A nanobody against a plasmid stabilization protein

The target is a plasmid stabilization system protein from Maricaulaceae, or possibly one domain of it. Its site spans a stretch of β-sheet and the neighbouring loops and helices, mixing charged side chains with hydrophobic ones.

Target sequence: MRIELSTRAAADLRNLYLQGAEDFGILQAENYLATLEDSLRLIGEFPYAGTAGNSTDPTLRAYSVKSHRILYRIRDGSVPLIIRILHARQLPPELA

Starting nanobody: EVQLVESGGGLVQAGGSLRLSCVASGITISGDLMAWYRQPPGNERDWVATIDDGGTTYADSVKGRFTVSRDNAKNTLYLQMNSLEPEDTATYYCWDIDNLIWGQGTLVTVSS

A model of the two together, with the target as the first chain:
């Protein structure tokens, strides 16, 4: 059971790790990255685990993990597409 | 520098048609997950339609009447609106979900 990371989501993940390592040290950044990776695996196994926003495209979901949100799209016949990994304050209200 | 600009809104009689355009500058929209939303007067924004490389999806209220398309050469997203009803009256926004950028909106008024 897998997911597909968009180019932008992969960059989000790298930047999150690098910023976390700079701000909190490598061990904290690695632990947080591991938590995010577990959440991505869970999304691949349970695509409907995230929440849909009010009055929004029903194929778009956000999964909450700590202070971040994983924005992804459910696709018929394909694995979920991870679109962005955003801080909670960055998630548009239409998708919350 | 980076923006989405909607146009094509206006006043139209019920049963009429309009085509909205969303022109992007500063980014390339080809391959992006994009959407049309609308905000009826006094209400929240509602989803209208979404497009990506895999196809299009529509809200039930517009299905069969509205069509989203994209012209990559013109860096433009379109919304063709047919069989317009007074309940379609709203400000229409395009949204590039990949880039998290909204347009400023174009007002569509459908009269009886």
């Amino acid at each position: 059971m897998r997911i597909e990371l968009s180019t932008r989501a992969a960059a989000d993940l790298r930047n999150l790790y690098l910023q976390g390592a700079e701000d909190f040290g490598i061990l904290q950044a690695e632990n947080y990255l591991a938590t995010l990776e577990d959440s991505l695996r869970l999304i691949g196994e349970f695509p409907y685990a995230g929440t849909a926003g009010n009055s929004t495209d029903p194929t778009l979901r956000a999964y909450s993990v700590k202070s971040h949100r994983i924005l992804y799209r459910i696709r018929d016949g394909s694995v979920p597409l991870i679109i962005r990994i955003l801080h909670a304050r960055q998630l548009p209200p239409e998708l919350a | 520098e980076v923006q989405l600009v909607e146009s094509g809104g206006g006043l139209v009689q019920a049963g009429g048609s309009l085509r909205l355009s969303c022109v992007a500058s500063g980014i390339t929209i080809s391959g992006d997950l994009m959407a049309w939303y609308r905000q009826p007067p006094g209400n929240e924004r509602d989803w209208v339609a979404t497009i990506d490389d895999g196809g299009t999806t529509y809200a039930d209220s517009v299905k069969g009447r509205f069509t989203v398309s994209r012209d990559n050469a013109k860096n433009t997203l379109y919304l063709q609106m047919n069989s317009l009803e007074p309940e379609d009256t709203a400000t229409y926004y395009c949204w590039d979900i990949d880039n998290l950028i909204w347009g400023q909106g174009t007002l569509v008024t459908v009269s009886s």

Numbering is sequential along each chain, not an antibody scheme. All structures here are models, and every effect on binding is computed from them rather than measured.

The nanobody's CDR1 and CDR2 lie against the sheet around target Arg73 and Ile83. CDR3 reaches target Arg8, Arg84 and Pro92, while the framework meets the target loop from Ser55 to Pro58. Each variant mutates the running best, initially the starting nanobody.

The first variant pairs L33F in CDR1 with D52E in CDR2. Binder Leu33 packs against target Arg73 and Ile83, and binder Asp52 forms a salt bridge with the same arginine. The pair unfavorably shifts predicted binding. No reliable pose emerges; both side chains grow, so crowding near the arginine is possible, but neither can be singled out.

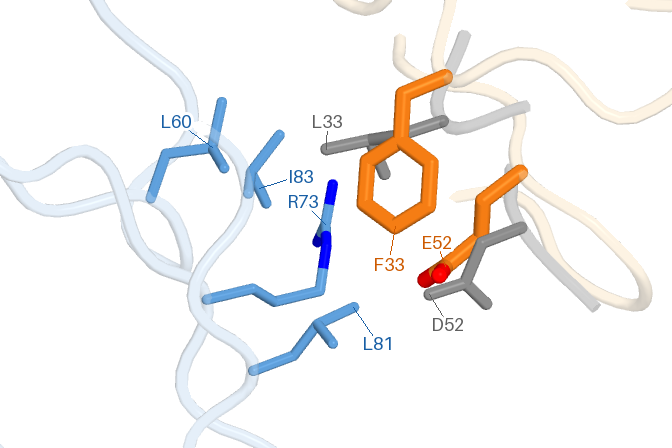
L33F and D52E near target Arg73 and Ile83, with old side chains gray, new ones orange and target residues blue. Here and below, any dashes link polar atoms that lie close in one sampled model; only those that persist from model to model count as bonds in the text.

L33M changes that leucine alone. The predicted interface is about as good as that of the running best. Methionine keeps the leucine's partners and also reaches target Leu60, to no apparent benefit, so leucine stays.

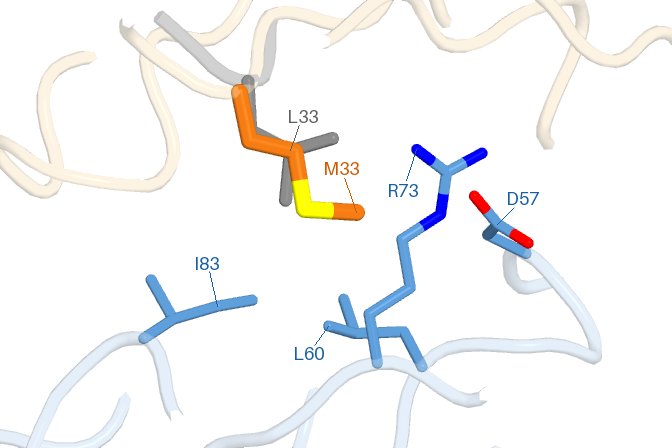
L33M beside target Leu60, Arg73 and Ile83.

Next come T57A, D98G and L100T. Binder Thr57 grazes target Asp57 and Arg73; in CDR3, the backbone of Asp98 hydrogen-bonds to target Arg84, and Leu100 rests on target Leu86 and Pro92. After these mutations, the binder likely binds much more loosely. The model cannot place it with confidence. A floppier CDR3 or lost hydrophobic cover could be responsible.

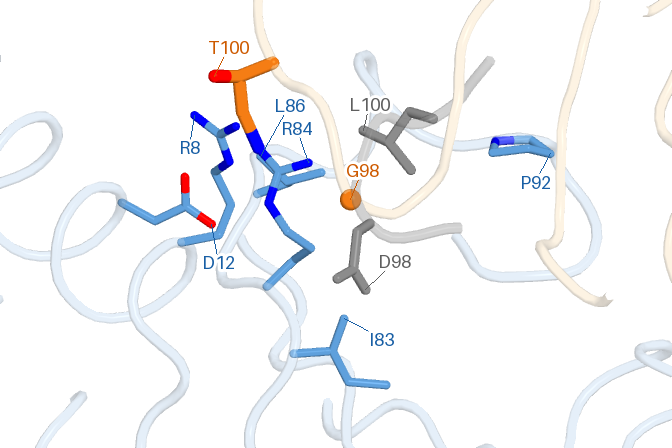
D98G and L100T with target Arg8, Arg84, Leu86 and Pro92.

D52L, T57V and N99Q alter the salt bridge to target Arg73, the lightly engaged binder Thr57, and binder Asn99, which hydrogen-bonds to target Arg8. Placed in the running best, they shift predicted binding very unfavorably. The pose is uncertain, though leucine clearly cannot supply the aspartate's charge.

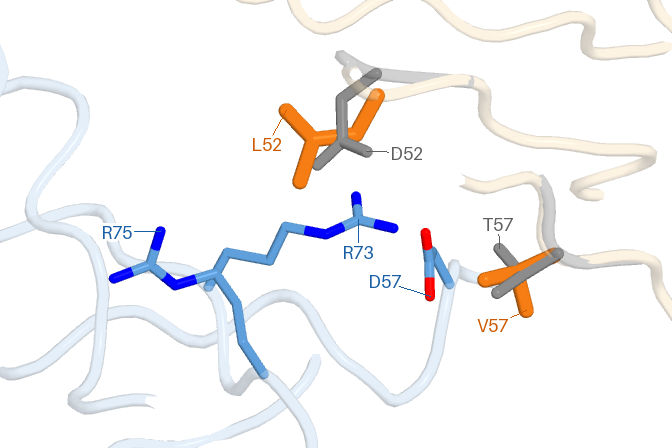
T57V and D52L, laid onto the earlier design's pose, near target Asp57, Arg73 and Arg75.

G55S and N99D combine a CDR2 glycine lacking any steady contact with that same CDR3 asparagine. The predicted interface is better than that of the running best, and both mutations are carried forward. Binder Asp99 turns the hydrogen bond to target Arg8 into a salt bridge, and framework Tyr37 gains contacts with target Thr56 and the Asp57 backbone. Binder Ser55 finds no steady partner, making charge pairing the likelier explanation, although it is not isolated.

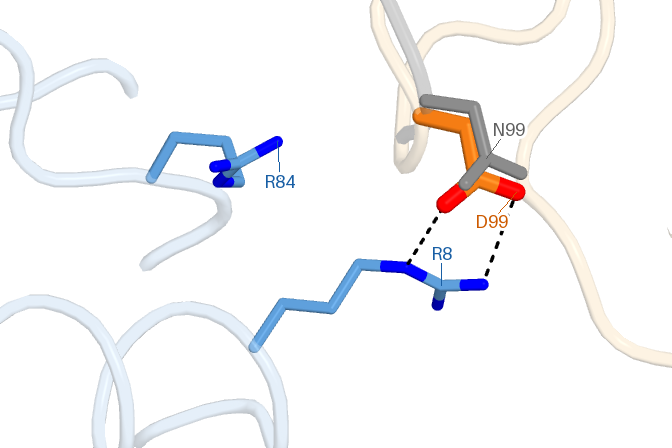
N99D with target Arg8 and Arg84.

T56I and D98A follow. Binder Thr56 has no steady contact, whereas Asp98 now packs and forms a salt bridge with target Arg8, besides its backbone bond to target Arg84. After the pair, the binder likely binds as before, and neither is kept. Alanine preserves only the backbone bond, and isoleucine gains nothing. The charge at 98 seems dispensable, perhaps because binder Asp99 also serves the arginine.

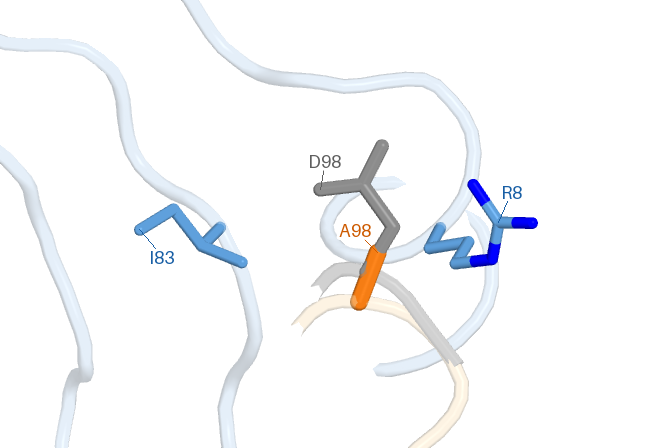
D98A near target Arg8 and Ile83.

D32N neutralizes a CDR1 aspartate that also pairs with target Arg8. Placed in the running best, it leaves predicted binding about where it was. Asparagine makes no lasting contact, suggesting another redundant salt bridge. The aspartate remains.

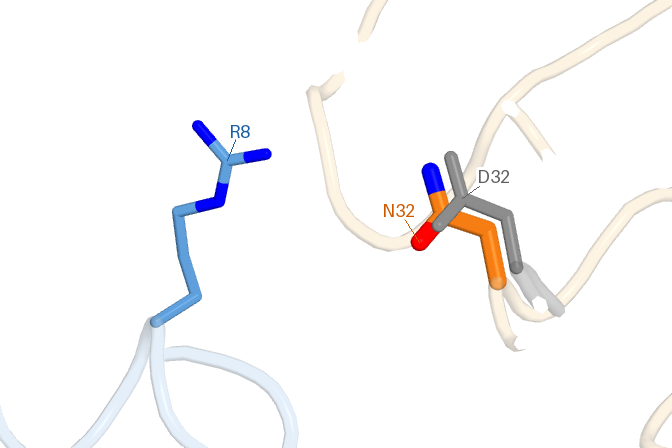
D32N near target Arg8.

L33F, T50Y and D98N change the leucine on target Arg73 and Ile83, a CDR2 threonine hydrogen-bonded to target Asp57, and the aspartate at target Arg8 and Arg84. The predicted interface is far worse than that of the running best, with no dependable pose. Since losing the charge at 98 was tolerated earlier, the aromatic rings are the stronger suspects.

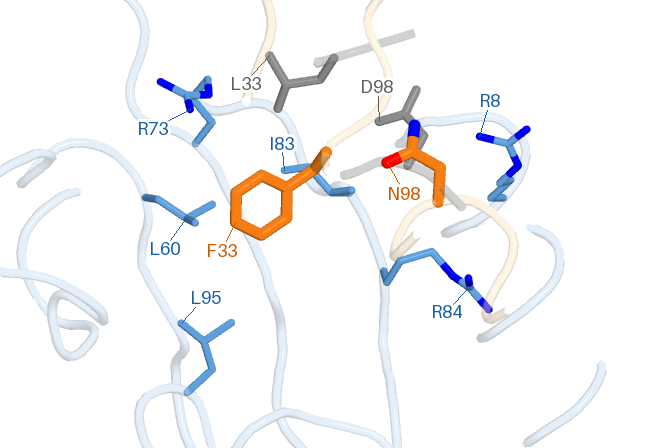
D98N and L33F with target Arg8, Arg73, Ile83 and Arg84.

D32K, W95L and I97V come together. Binder Asp32 pairs with target Arg8; in CDR3, Trp95 covers target Leu60, Pro92 and Leu95, and Ile97 touches target Ile83. Afterwards, the binder likely binds far more loosely. No convincing complex forms. Lysine might repel the arginine, and leucine probably cannot span the tryptophan's hydrophobic patch.

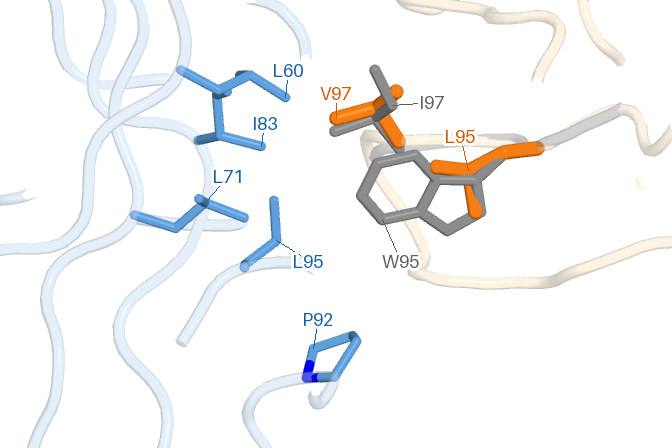
I97V and W95L, laid onto the earlier design's pose, near target Leu60, Ile83, Pro92 and Leu95.

L33V, D52K and I97L reshape the binder's aliphatic contacts with target Ile83 and reverse the charge facing target Arg73. Together they shift predicted binding strongly for the worse. Without a trustworthy pose the cause is open, but a lysine facing an arginine is a plausible one.

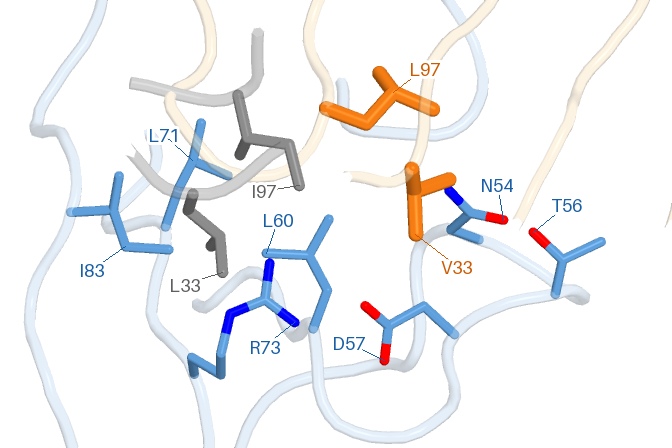
I97L and L33V near target Leu60, Leu71, Arg73 and Ile83.

G54K, I97V and D98T replace a CDR2 glycine with no steady partner, the isoleucine on target Ile83, and the aspartate at target Arg8 and Arg84. The predicted interface is far better than that of the running best, and all three are adopted. Binder Lys54 forms a salt bridge with target Glu4, Val97 just brushes target Leu60 and Leu71, and Thr98 retains the packing and backbone bond without the charge. The framework shifts too: Tyr37 moves to target Ser55, and Arg45 loses a salt bridge to target Glu94. The new charge pair is an attractive explanation, but the credit cannot be divided.

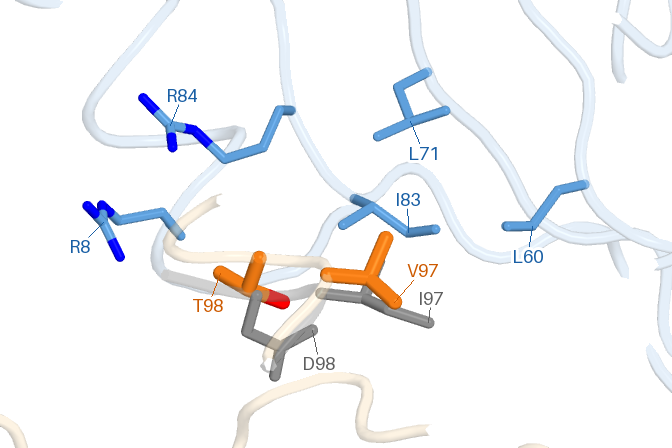
D98T and I97V with target Arg8, Leu60, Leu71 and Arg84.

V97P, T98E and L100A all fall in CDR3, where valine brushes the target's sheet, threonine meets target Arg8 and Arg84, and leucine sits on target Pro92. After them, the binder likely binds much more weakly. Its placement is unresolved. Proline may distort the backbone next to the Arg84 bond, while alanine offers little hydrophobic surface.

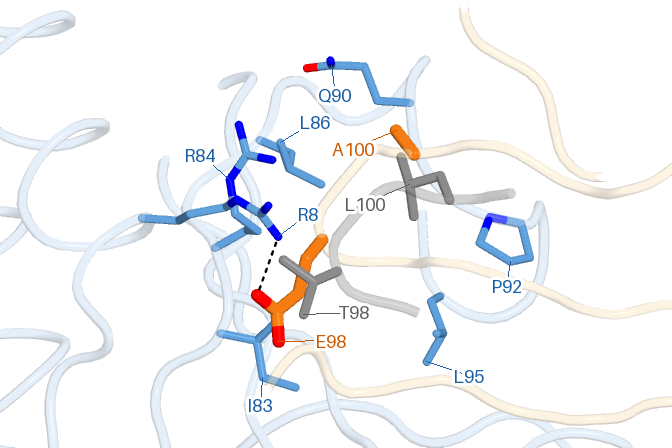
T98E and L100A with target Arg8, Arg84, Leu86 and Pro92.

T50W, I51W and T57Y put aromatics into CDR2. Binder Thr50 hydrogen-bonds to target Asp57 and Arg73, Ile51 skims that arginine, and Thr57 now hydrogen-bonds to it. The set shifts predicted binding very unfavorably. No credible pose results, perhaps because this close polar network has no room for such rings.

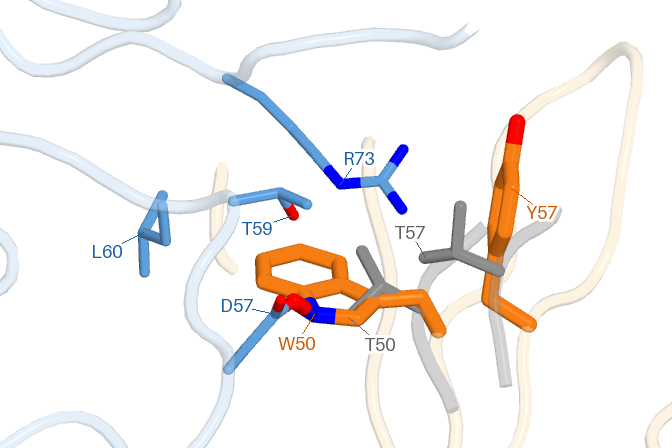
T50W and T57Y near target Asp57, Leu60 and Arg73.

D52E, T56S and T98Y are next. Binder Asp52 now bridges target Arg73 and Arg75 and packs against target Leu81, Thr56 grazes target Arg73, and Thr98 meets target Arg8 and Arg84. The predicted interface is far worse than that of the running best. Glutamate keeps the salt bridges but leaves Leu81, serine has no steady contact, and tyrosine additionally reaches target Ser6 and Ile83. Binder Tyr37 loses target Ser55, so the larger side chains may be nudging the nanobody out of position.

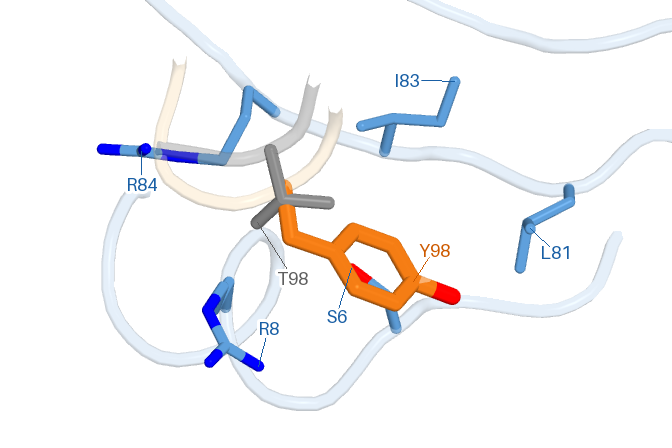
T98Y among target Ser6, Arg8, Ile83 and Arg84.

D52F tests the aspartate between target Arg73 and Arg75 by itself. After it, the binder likely binds far more loosely, and no pose is reliable. This loss belongs to position 52, and suggests that a ring cannot substitute for a compact carboxylate between arginines.

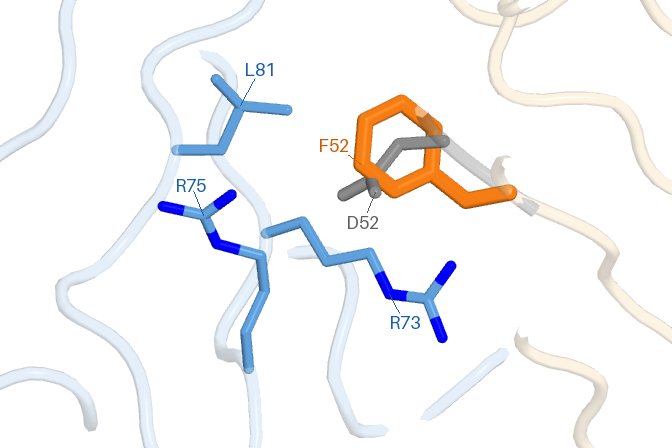
D52F with target Arg73, Arg75 and Leu81.

D52F is then combined with T57N and D99G, altering also the hydrogen bond to target Arg73 and the salt bridge to target Arg8. The combination shifts predicted binding sharply for the worse. Phenylalanine retains only target Leu81, asparagine switches to target Asp57, and glycine scarcely reaches target Arg8 and Arg84. Lost charge pairing probably explains the drop.

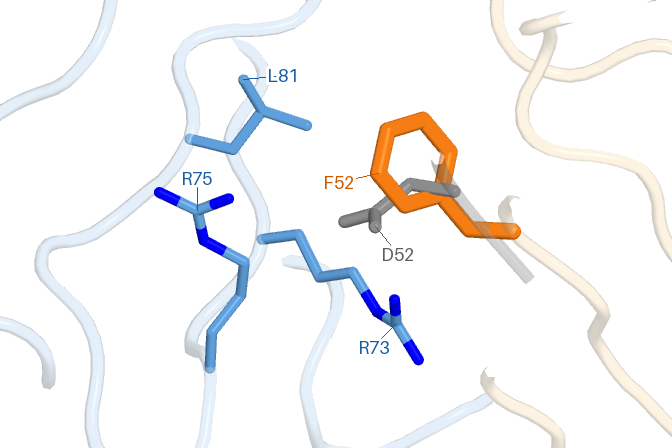
D52F in the triple mutant, near target Arg73, Arg75 and Leu81.

L33V, on its own, shortens the leucine lying against target Arg73 and Ile83. The predicted interface is better than that of the running best, so valine is kept. It touches only the isoleucine, while binder Lys54, Ser55 and Trp95 gain packing on target Glu4, Arg75 and Leu60, respectively. A smaller side chain may let its neighbours settle closer. The earlier loss involving L33V therefore probably came from its companions or its different background.

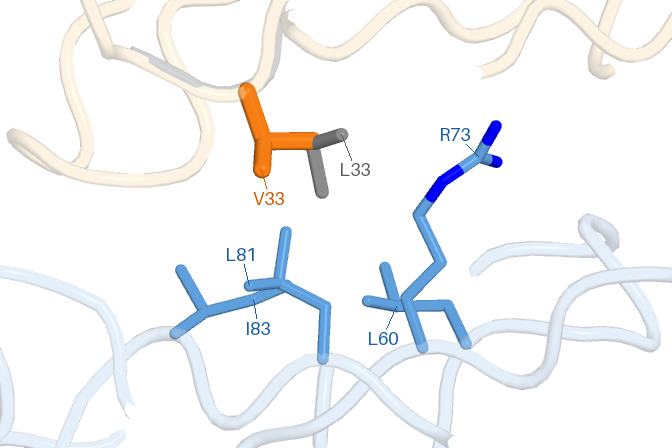
L33V near target Leu60, Arg73 and Ile83.

T56I, now alone, replaces the binder threonine that grazes target Arg73. After it, the binder likely binds as before. Isoleucine is just as marginal, as expected at the interface's edge, and threonine stays.

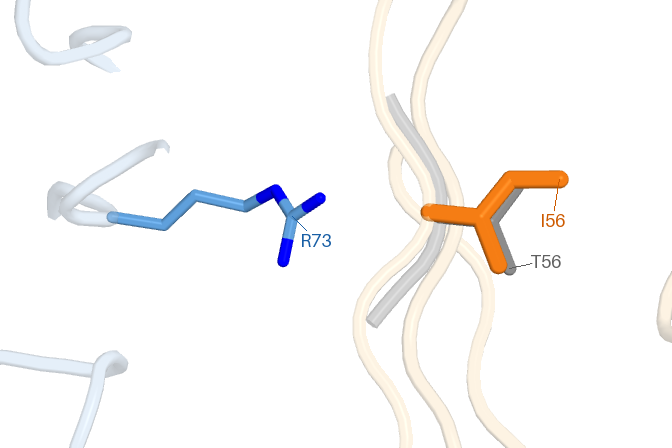
T56I beside target Arg73.

T98L changes the threonine that packs against target Arg8 and bonds through its backbone to target Arg84. Placed in the running best, it shifts predicted binding very unfavorably. Leucine keeps those contacts and adds target Ile83, while binder Lys54 loses its packing on target Glu4. The contacts hardly explain so large a drop, though tyrosine also reached Ile83 in a poor variant, hinting that bulk here displaces the binder.

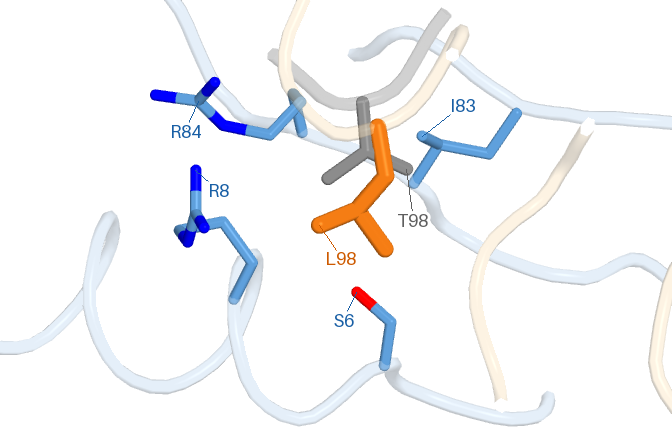
T98L among target Ser6, Arg8, Ile83 and Arg84.

The best design overall carries L33V, G54K, G55S, I97V, D98T and N99D. It has a confidently modelled interface and is predicted to bind far better than the start.

Final sequence: EVQLVESGGGLVQAGGSLRLSCVASGITISGDVMAWYRQPPGNERDWVATIDDKSTTYADSVKGRFTVSRDNAKNTLYLQMNSLEPEDTATYYCWDVTDLIWGQGTLVTVSS

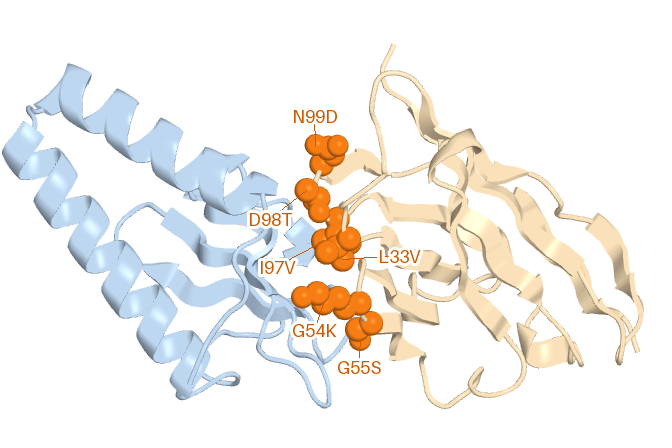
The final complex, target pale blue and binder pale orange, with side chains that differ from the start as orange spheres.

For this target, the predictions favor well-placed charges and compact side chains. Binder position 52 wants aspartate between target Arg73 and Arg75; every variant replacing it fares worse, even with glutamate. Aspartate at 99 facing target Arg8 and lysine at 54 facing target Glu4 are favored too, though each arrives with other mutations. Small polar residues at binder 50, 55 and 57 supply hydrogen bonds around target Arg73 and Asp57.

The favored hydrophobic contacts are binder Val33 on target Ile83, Val97 and Trp95 on target Leu60, and Leu100 on target Leu86 and Pro92. Framework Tyr37, Asp46 and Trp47 hold the target's Ser55 to Pro58 loop, and Trp102 meets target Glu94. Binder position 98 suits a modest side chain such as threonine, with its backbone bonded to target Arg84, while 32 and 56 tolerate some change. The predictions argue against bulk at 98 and, less directly, against aromatics at 33 and 50, positive charge facing the target's arginines, and trimming binder Trp95 or Leu100.